# Side-chain swaps in a nanobody against a SiaC family protein

The starting design is a 118-residue nanobody modelled against a largely helical, acidic face of a bacterial SiaC family regulatory phosphoprotein domain-containing protein. Every structure and effect on binding described here comes from computation, not experiment.

Target: MNDFEIPATESTPLIRADRTAGRLEMSGDSYPENSFELFQPVIDWLAGFLDKVLQPLTLELKLLYLNTSSVRAMMDIFDALQDAHERGQAVAVNWRYDSDNERVADLAAEFKEDYTFPFEIIPGP

Starting nanobody: QVQLQESGGGLVQAGGSLRLSCTTSGFTSSILAISWFRQAPGEEREFVGRIRLYNGRIRYADSVKGRFTISRDNAKNTFYLQMNSLKTEDTAVYYCAAFTSLDFKDYWGQGTQVTVSS

This is the structural model for those sequences.
């Protein structure tokens, strides 16, 4: 897998994948017209990264609004992290939100309840 | 509103089996996933397993893998949790929850008690 960056648009997040840092970043709104086109590179990069067992991976999220197809993609992403965690790989999610955006914090909390890897929901300035 | 009702709880000896049911109604086409959770007295609620309705994939917590199985009936309104090789630590109130695309929130049943005696 190759590192990549997808710049943000009004309707899609900034996405940055960095193998050396063990870091996948996603920030902004996500209501793409074609969620497969947006997320398939992310899912492919993630699968390639997690195939290299024992290297730590952290997801740094500041996702604001997620449409239904983006929520489905995030379910797939977090399930892949859970599978890696169960194989002994160090994985974590840090989901940052603005403190006046309780809707996204509530969504993140719904996800967190399903997983046993470190999953932090972090209020910000 | 999505409504959920669990049933099938009861008293069972360790090593035994029990099948729980979760019947869903109202706006059921909005359901993205059905999850099972459990809560023992004095403990936090614990994830047990989830079936995602859009692709049929199922995930289990490590504590129940190989012993519990989630399935769905042919009418697609009822979900089952088959619990085999039960242990005393499986004693809890079991809940099903539906995660919906209407508001991305879980809707919960009232729970059903499972008690495993030694």

Numbering runs sequentially along each chain, without an antibody scheme. The binder's CDR2 sets Arg50, Arg52 and Arg59 around target Asp79. Leu32 in CDR1 and Phe99 and Phe104 in CDR3 cover a patch formed by target Thr68, Val71, Met75 and Leu107. CDR3 also passes target Glu110, while the framework reaches Glu86 and Glu113.

## 1. R59Y

Our calculations indicate that R59Y disfavors complex formation. Binder Arg59 forms salt bridges with target Asp79 and Glu86 and rests on Gln82. The variant cannot be placed reliably, but lost charge pairing is a likely cost.

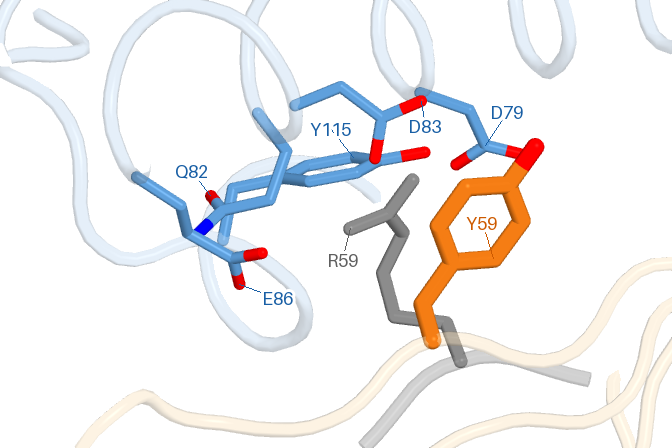
R59Y near target Asp79, Gln82 and Glu86, with the old side chain gray, the new one orange and target residues blue. These views use one predicted model apiece and draw its polar contacts as dashes; the text follows the consensus of the predictions, so the two can differ.

## 2. R50T

Set against the running best, still the starting design, R50T is far inferior in predicted binding. Binder Arg50 bridges target Asp79 and Asp114 and hydrogen-bonds to Tyr115. Short, neutral threonine probably cannot span these groups, and no dependable pose emerges.

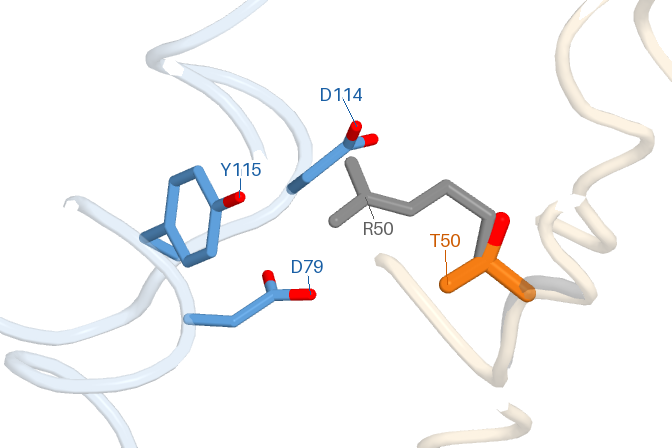
R50T laid onto the earlier design's pose, beside target Asp79, Asp114 and Tyr115.

## 3. R52Q

With R52Q, predicted binding goes up, and this design becomes the running best. Binder Gln52 keeps arginine's packing against target Met75 and trades the Asp79 salt bridge for hydrogen bonds to Asp76 and Asp79. Elsewhere, binder Arg50 loses its packing against target Asp114, and binder Arg59 its bridge to Glu86. A neutral donor may suit a spot already crowded with arginines.

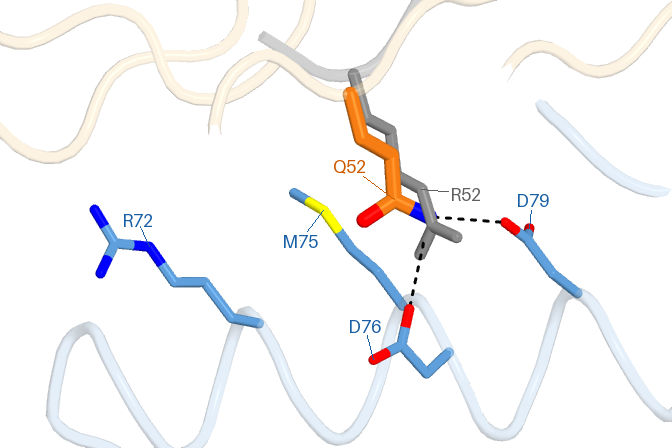
R52Q with target Met75, Asp76 and Asp79.

## 4. R59L

In the model, R59L appears to compromise binding severely. Binder Arg59 now pairs with target Asp79, lies against Gln82 and Tyr115, and hydrogen-bonds to the Asp114 backbone. Leucine leaves the pose uncertain and, like tyrosine, lacks the charge this site seems to need.

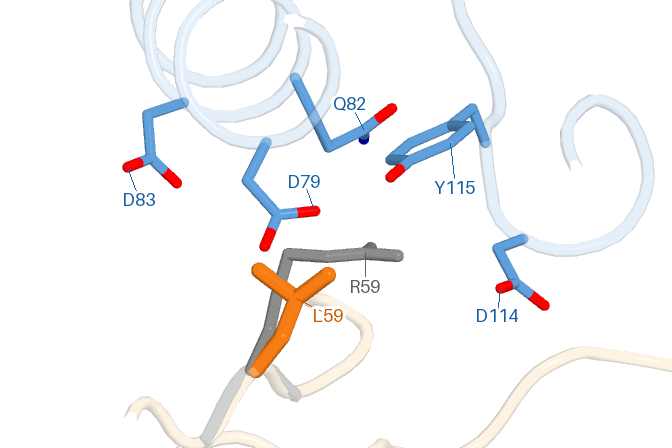
R59L superimposed on the earlier design's pose, near target Asp79, Gln82, Asp114 and Tyr115.

## 5. F99R

Our calculations indicate that F99R is roughly neutral toward complex formation, so phenylalanine stays. Binder Phe99 contacts target Val71, Met75, Leu107 and Glu110, whereas arginine hydrogen-bonds to the Glu110 backbone and pairs with Asp114. Binder Leu32, Arg59 and Ser101 gain packing, while Gln52 loses its contact with target Met75. These gains plausibly offset the lost hydrophobic contact.

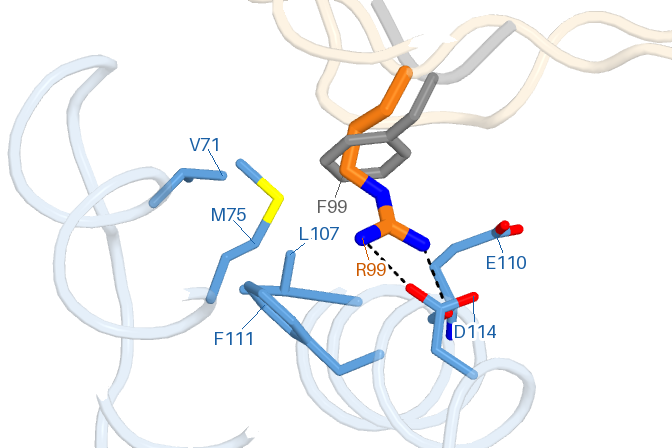
F99R among target Val71, Met75, Glu110 and Asp114.

## 6. Y54V

The Y54V design is far inferior to the running best in computed binding. Tyr54, in the binder's CDR2, lies against target Arg72 and hydrogen-bonds to its backbone and to Asp76. Valine has neither the reach nor the hydroxyl, which may explain why no convincing complex results.

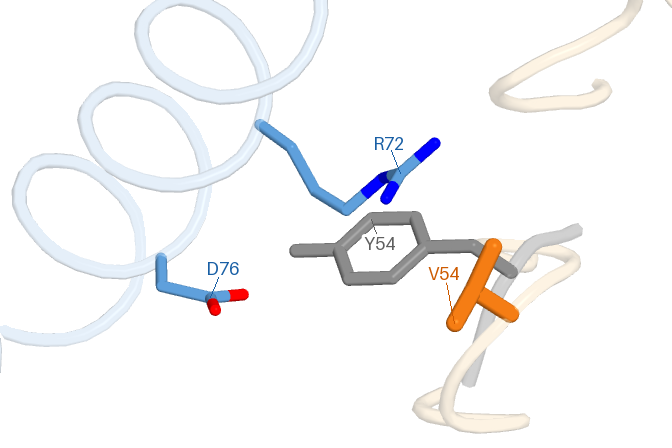
Y54V beside target Arg72 and Asp76.

## 7. F104V

Predicted binding drops sharply with F104V. The ring of binder Phe104 covers target Thr68, Val71 and Leu107. The variant's placement is unreliable, suggesting that valine, although hydrophobic, is too small for this patch.

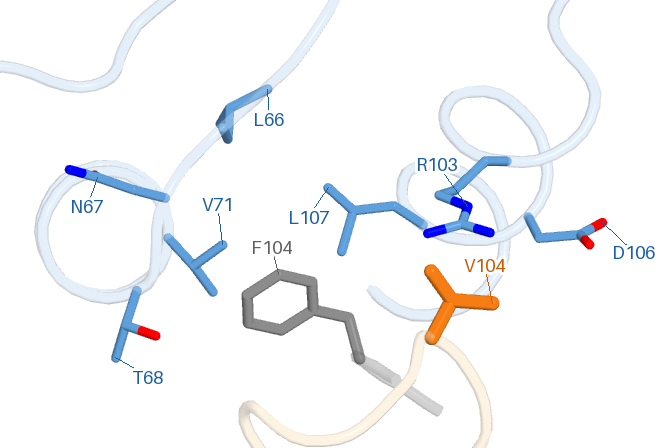
F104V with target Thr68, Val71 and Leu107.

## 8. Y54A

Y54A appears to weaken modelled binding greatly. Alanine removes the binder's ring from target Arg72, along with the hydroxyl available to Asp76. As with valine, the pose is unresolved, so this running best seems to depend on tyrosine's contacts.

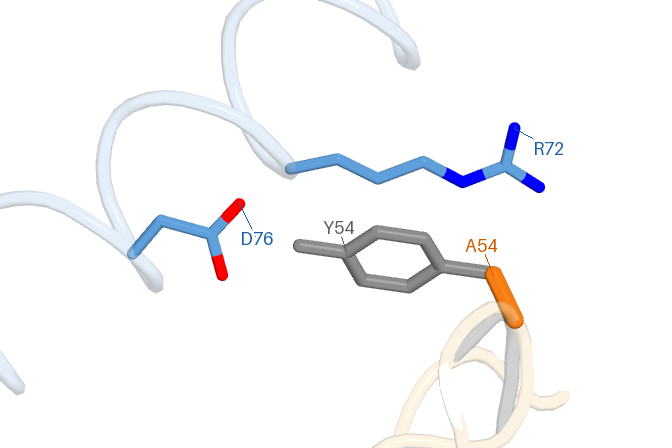
Y54A laid onto the earlier design's pose, beside target Arg72 and Asp76.

## 9. L32T

Our calculations indicate that L32T strongly disfavors complex formation. In the running best, binder Leu32 sits against target Thr68 and Met75. Shorter, more polar threonine probably covers them poorly, though there is no trustworthy pose to confirm it.

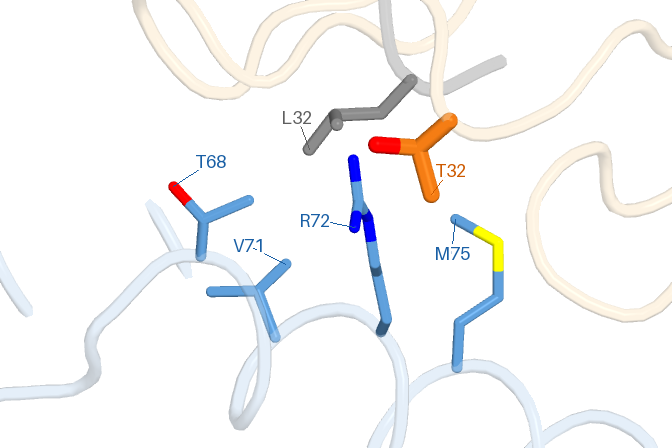
L32T near target Thr68, Val71, Arg72 and Met75.

## 10. Y54K

Compared with the running best, Y54K is predicted to bind far less well. Lysine could in principle pair with target Asp76, but it replaces the binder's ring with a positive charge beside target Arg72. Either change might explain why the model finds no clear placement.

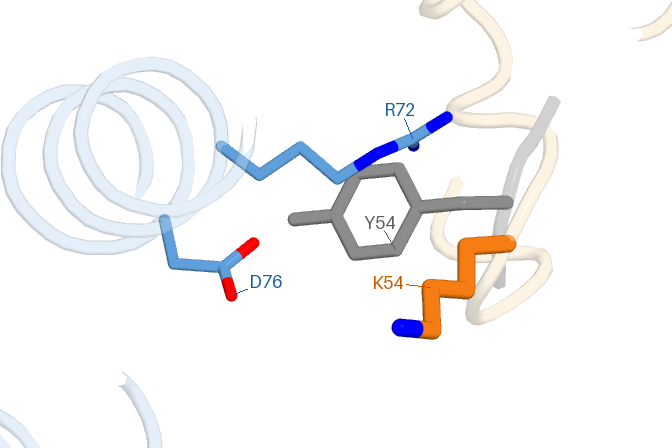
Y54K with target Arg72 and Asp76.

## 11. K105R

Expected binding rises with K105R, which joins R52Q in the running best. Lys105, in the binder's CDR3, only grazes target Asp106 and Glu110, whereas arginine forms a salt bridge with target Asp106. The charge is unchanged, so the gain likely reflects arginine's longer reach and broader hydrogen-bonding tip.

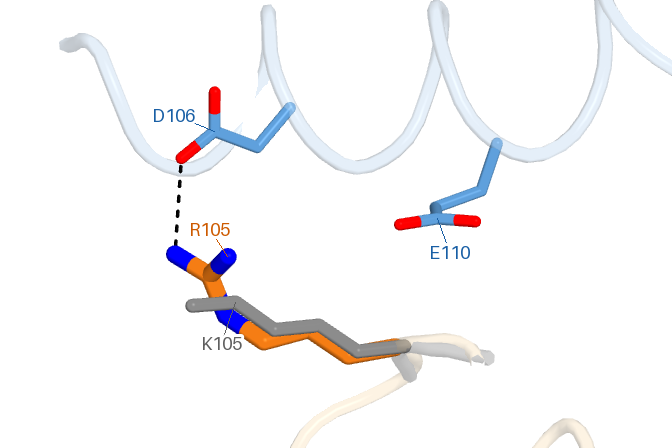
K105R near target Asp106 and Glu110.

## 12. R50K

In the model, R50K appears to compromise binding badly. Lysine preserves the salt bridges to target Asp79 and Asp114 but loses the hydrogen bond to Tyr115. Binder Gln52 also loses its bond to target Asp79, and binder Phe99 its contact with Met75. Charge alone seems insufficient here, perhaps because arginine's shape organizes neighboring contacts.

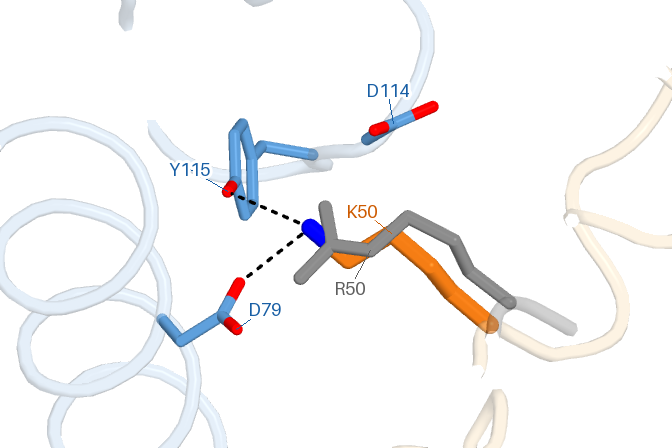
R50K with target Asp79, Asp114 and Tyr115.

## 13. D106K

Our calculations indicate that D106K strongly favors complex formation, and the swap is carried forward. The binder's own Asp106, in CDR3, holds a negative charge close to target Glu110 and Glu113. Lysine forms salt bridges with these and Asp114, and the residue makes backbone hydrogen bonds with Glu110. Turning repulsion into attraction apparently outweighs the lost bridge between binder Arg45 and target Glu113.

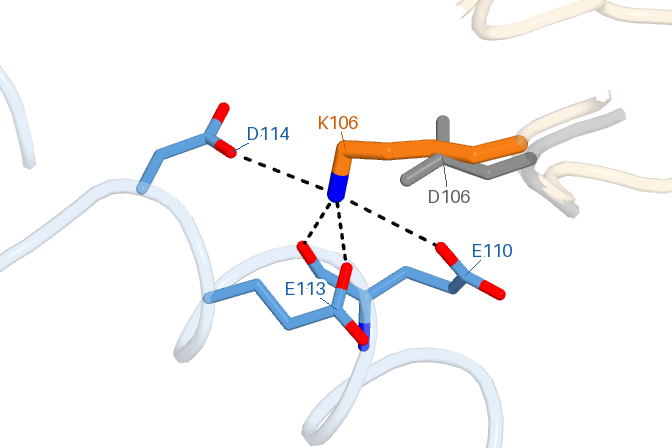
D106K beside target Glu110, Glu113 and Asp114.

## 14. Y54N

Set against the new running best, Y54N is about equal in predicted binding and is not kept. Binder Tyr54 now only leans on target Arg72, without its earlier hydrogen bonds, and asparagine does likewise. The position may matter less with CDR3 better anchored, although asparagine is untested in the earlier designs.

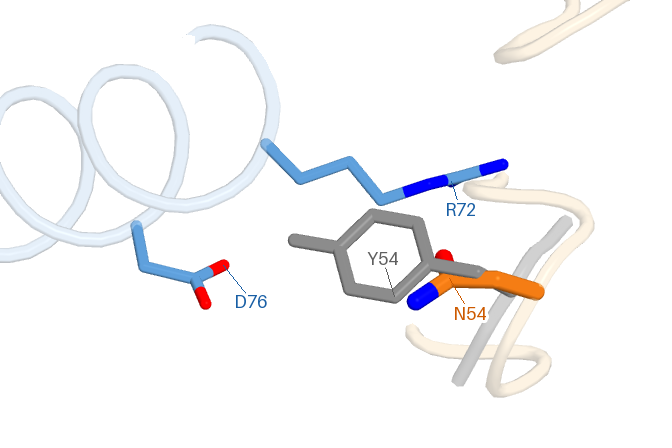
Y54N near target Arg72 and Asp76.

## 15. R57H

Computed binding stays put with R57H, so arginine remains. Arg57, in the binder's CDR2, merely brushes target Asp76, Asp79 and Asp83, and histidine just skims Asp79. There seems to be little interaction to lose.

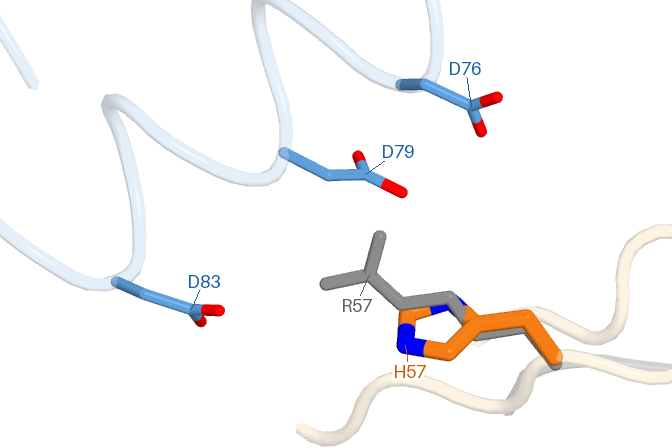
R57H with target Asp76, Asp79 and Asp83.

## 16. Y54E

Y54E appears neutral for modelled binding and is not adopted. Glutamate retains the binder's packing against target Arg72 and adds a salt bridge to it. The contacts do not explain why this brings no gain.

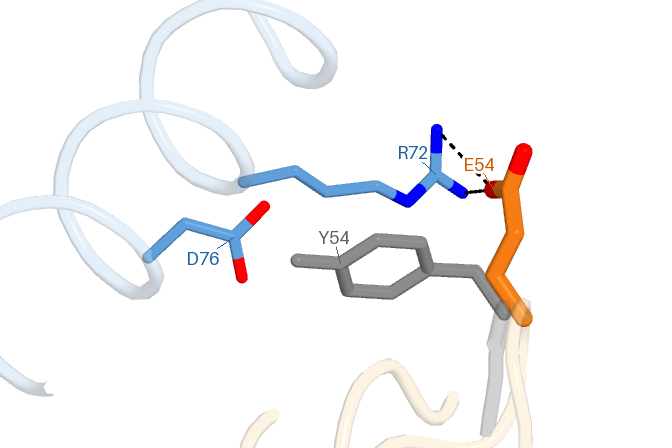
Y54E alongside target Arg72 and Asp76.

## 17. R50S

Our calculations indicate that R50S is about neutral toward complex formation, leaving the running best unchanged. Binder Arg50 engages target Met75, Asp79, Asp114 and Tyr115, while serine makes no lasting contact. Binder Arg59 shifts its packing from target Asp79 to Gln82. These contacts do not account for the tolerance, given the large losses with threonine and lysine. Binder Lys106, which also reaches target Asp114, may now compensate, but serine is untested without it.

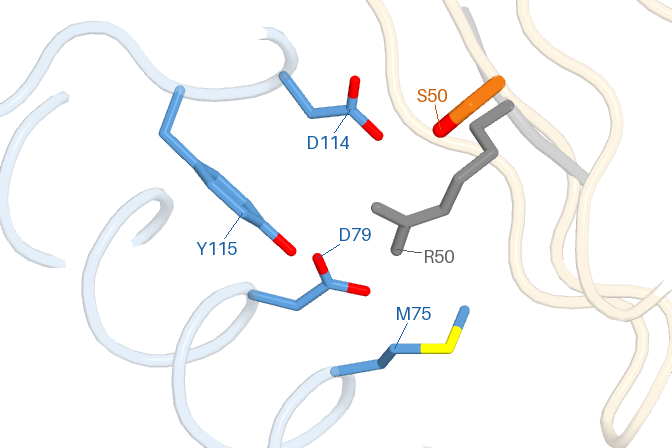
R50S with target Met75, Asp79, Asp114 and Tyr115.

## The final design and what the target wants

The best design overall carries R52Q, K105R and D106K. It has a confidently modelled interface and far better predicted binding than the start.

Final nanobody: QVQLQESGGGLVQAGGSLRLSCTTSGFTSSILAISWFRQAPGEEREFVGRIQLYNGRIRYADSVKGRFTISRDNAKNTFYLQMNSLKTEDTAVYYCAAFTSLDFRKYWGQGTQVTVSS

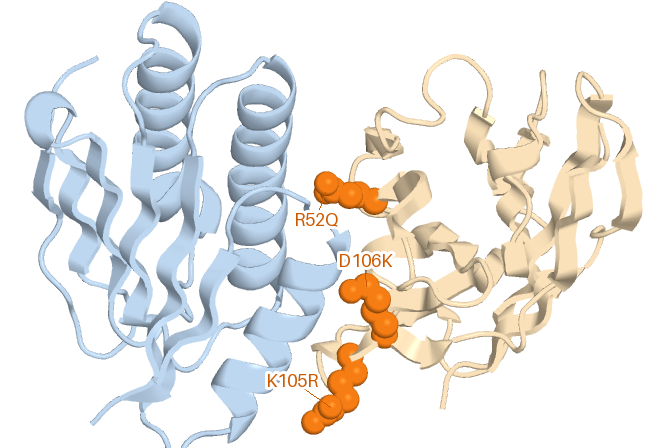
The whole final complex, with the target pale blue, the binder pale orange and side chains that differ from the start as orange spheres.

The predictions favor positive CDR3 side chains facing the target's acids, above all lysine at binder position 106 beside target Glu110, Glu113 and Asp114, and then arginine at 105 beside target Asp106. Around target Asp79, they favor neutral glutamine at binder position 52 and arginine at 59. Over the hydrophobic patch, they favor the bulk of binder Leu32 and Phe104, while position 99 accepts phenylalanine or arginine.

Binder Arg50 and Tyr54 are the safer choices, since swaps there are tolerated only in designs carrying Lys106, and with different replacements from those that fail earlier. Position 57 accepts histidine. The predictions argue against an acid at binder position 106, smaller side chains at 32 or 104, and removing the charge at 59.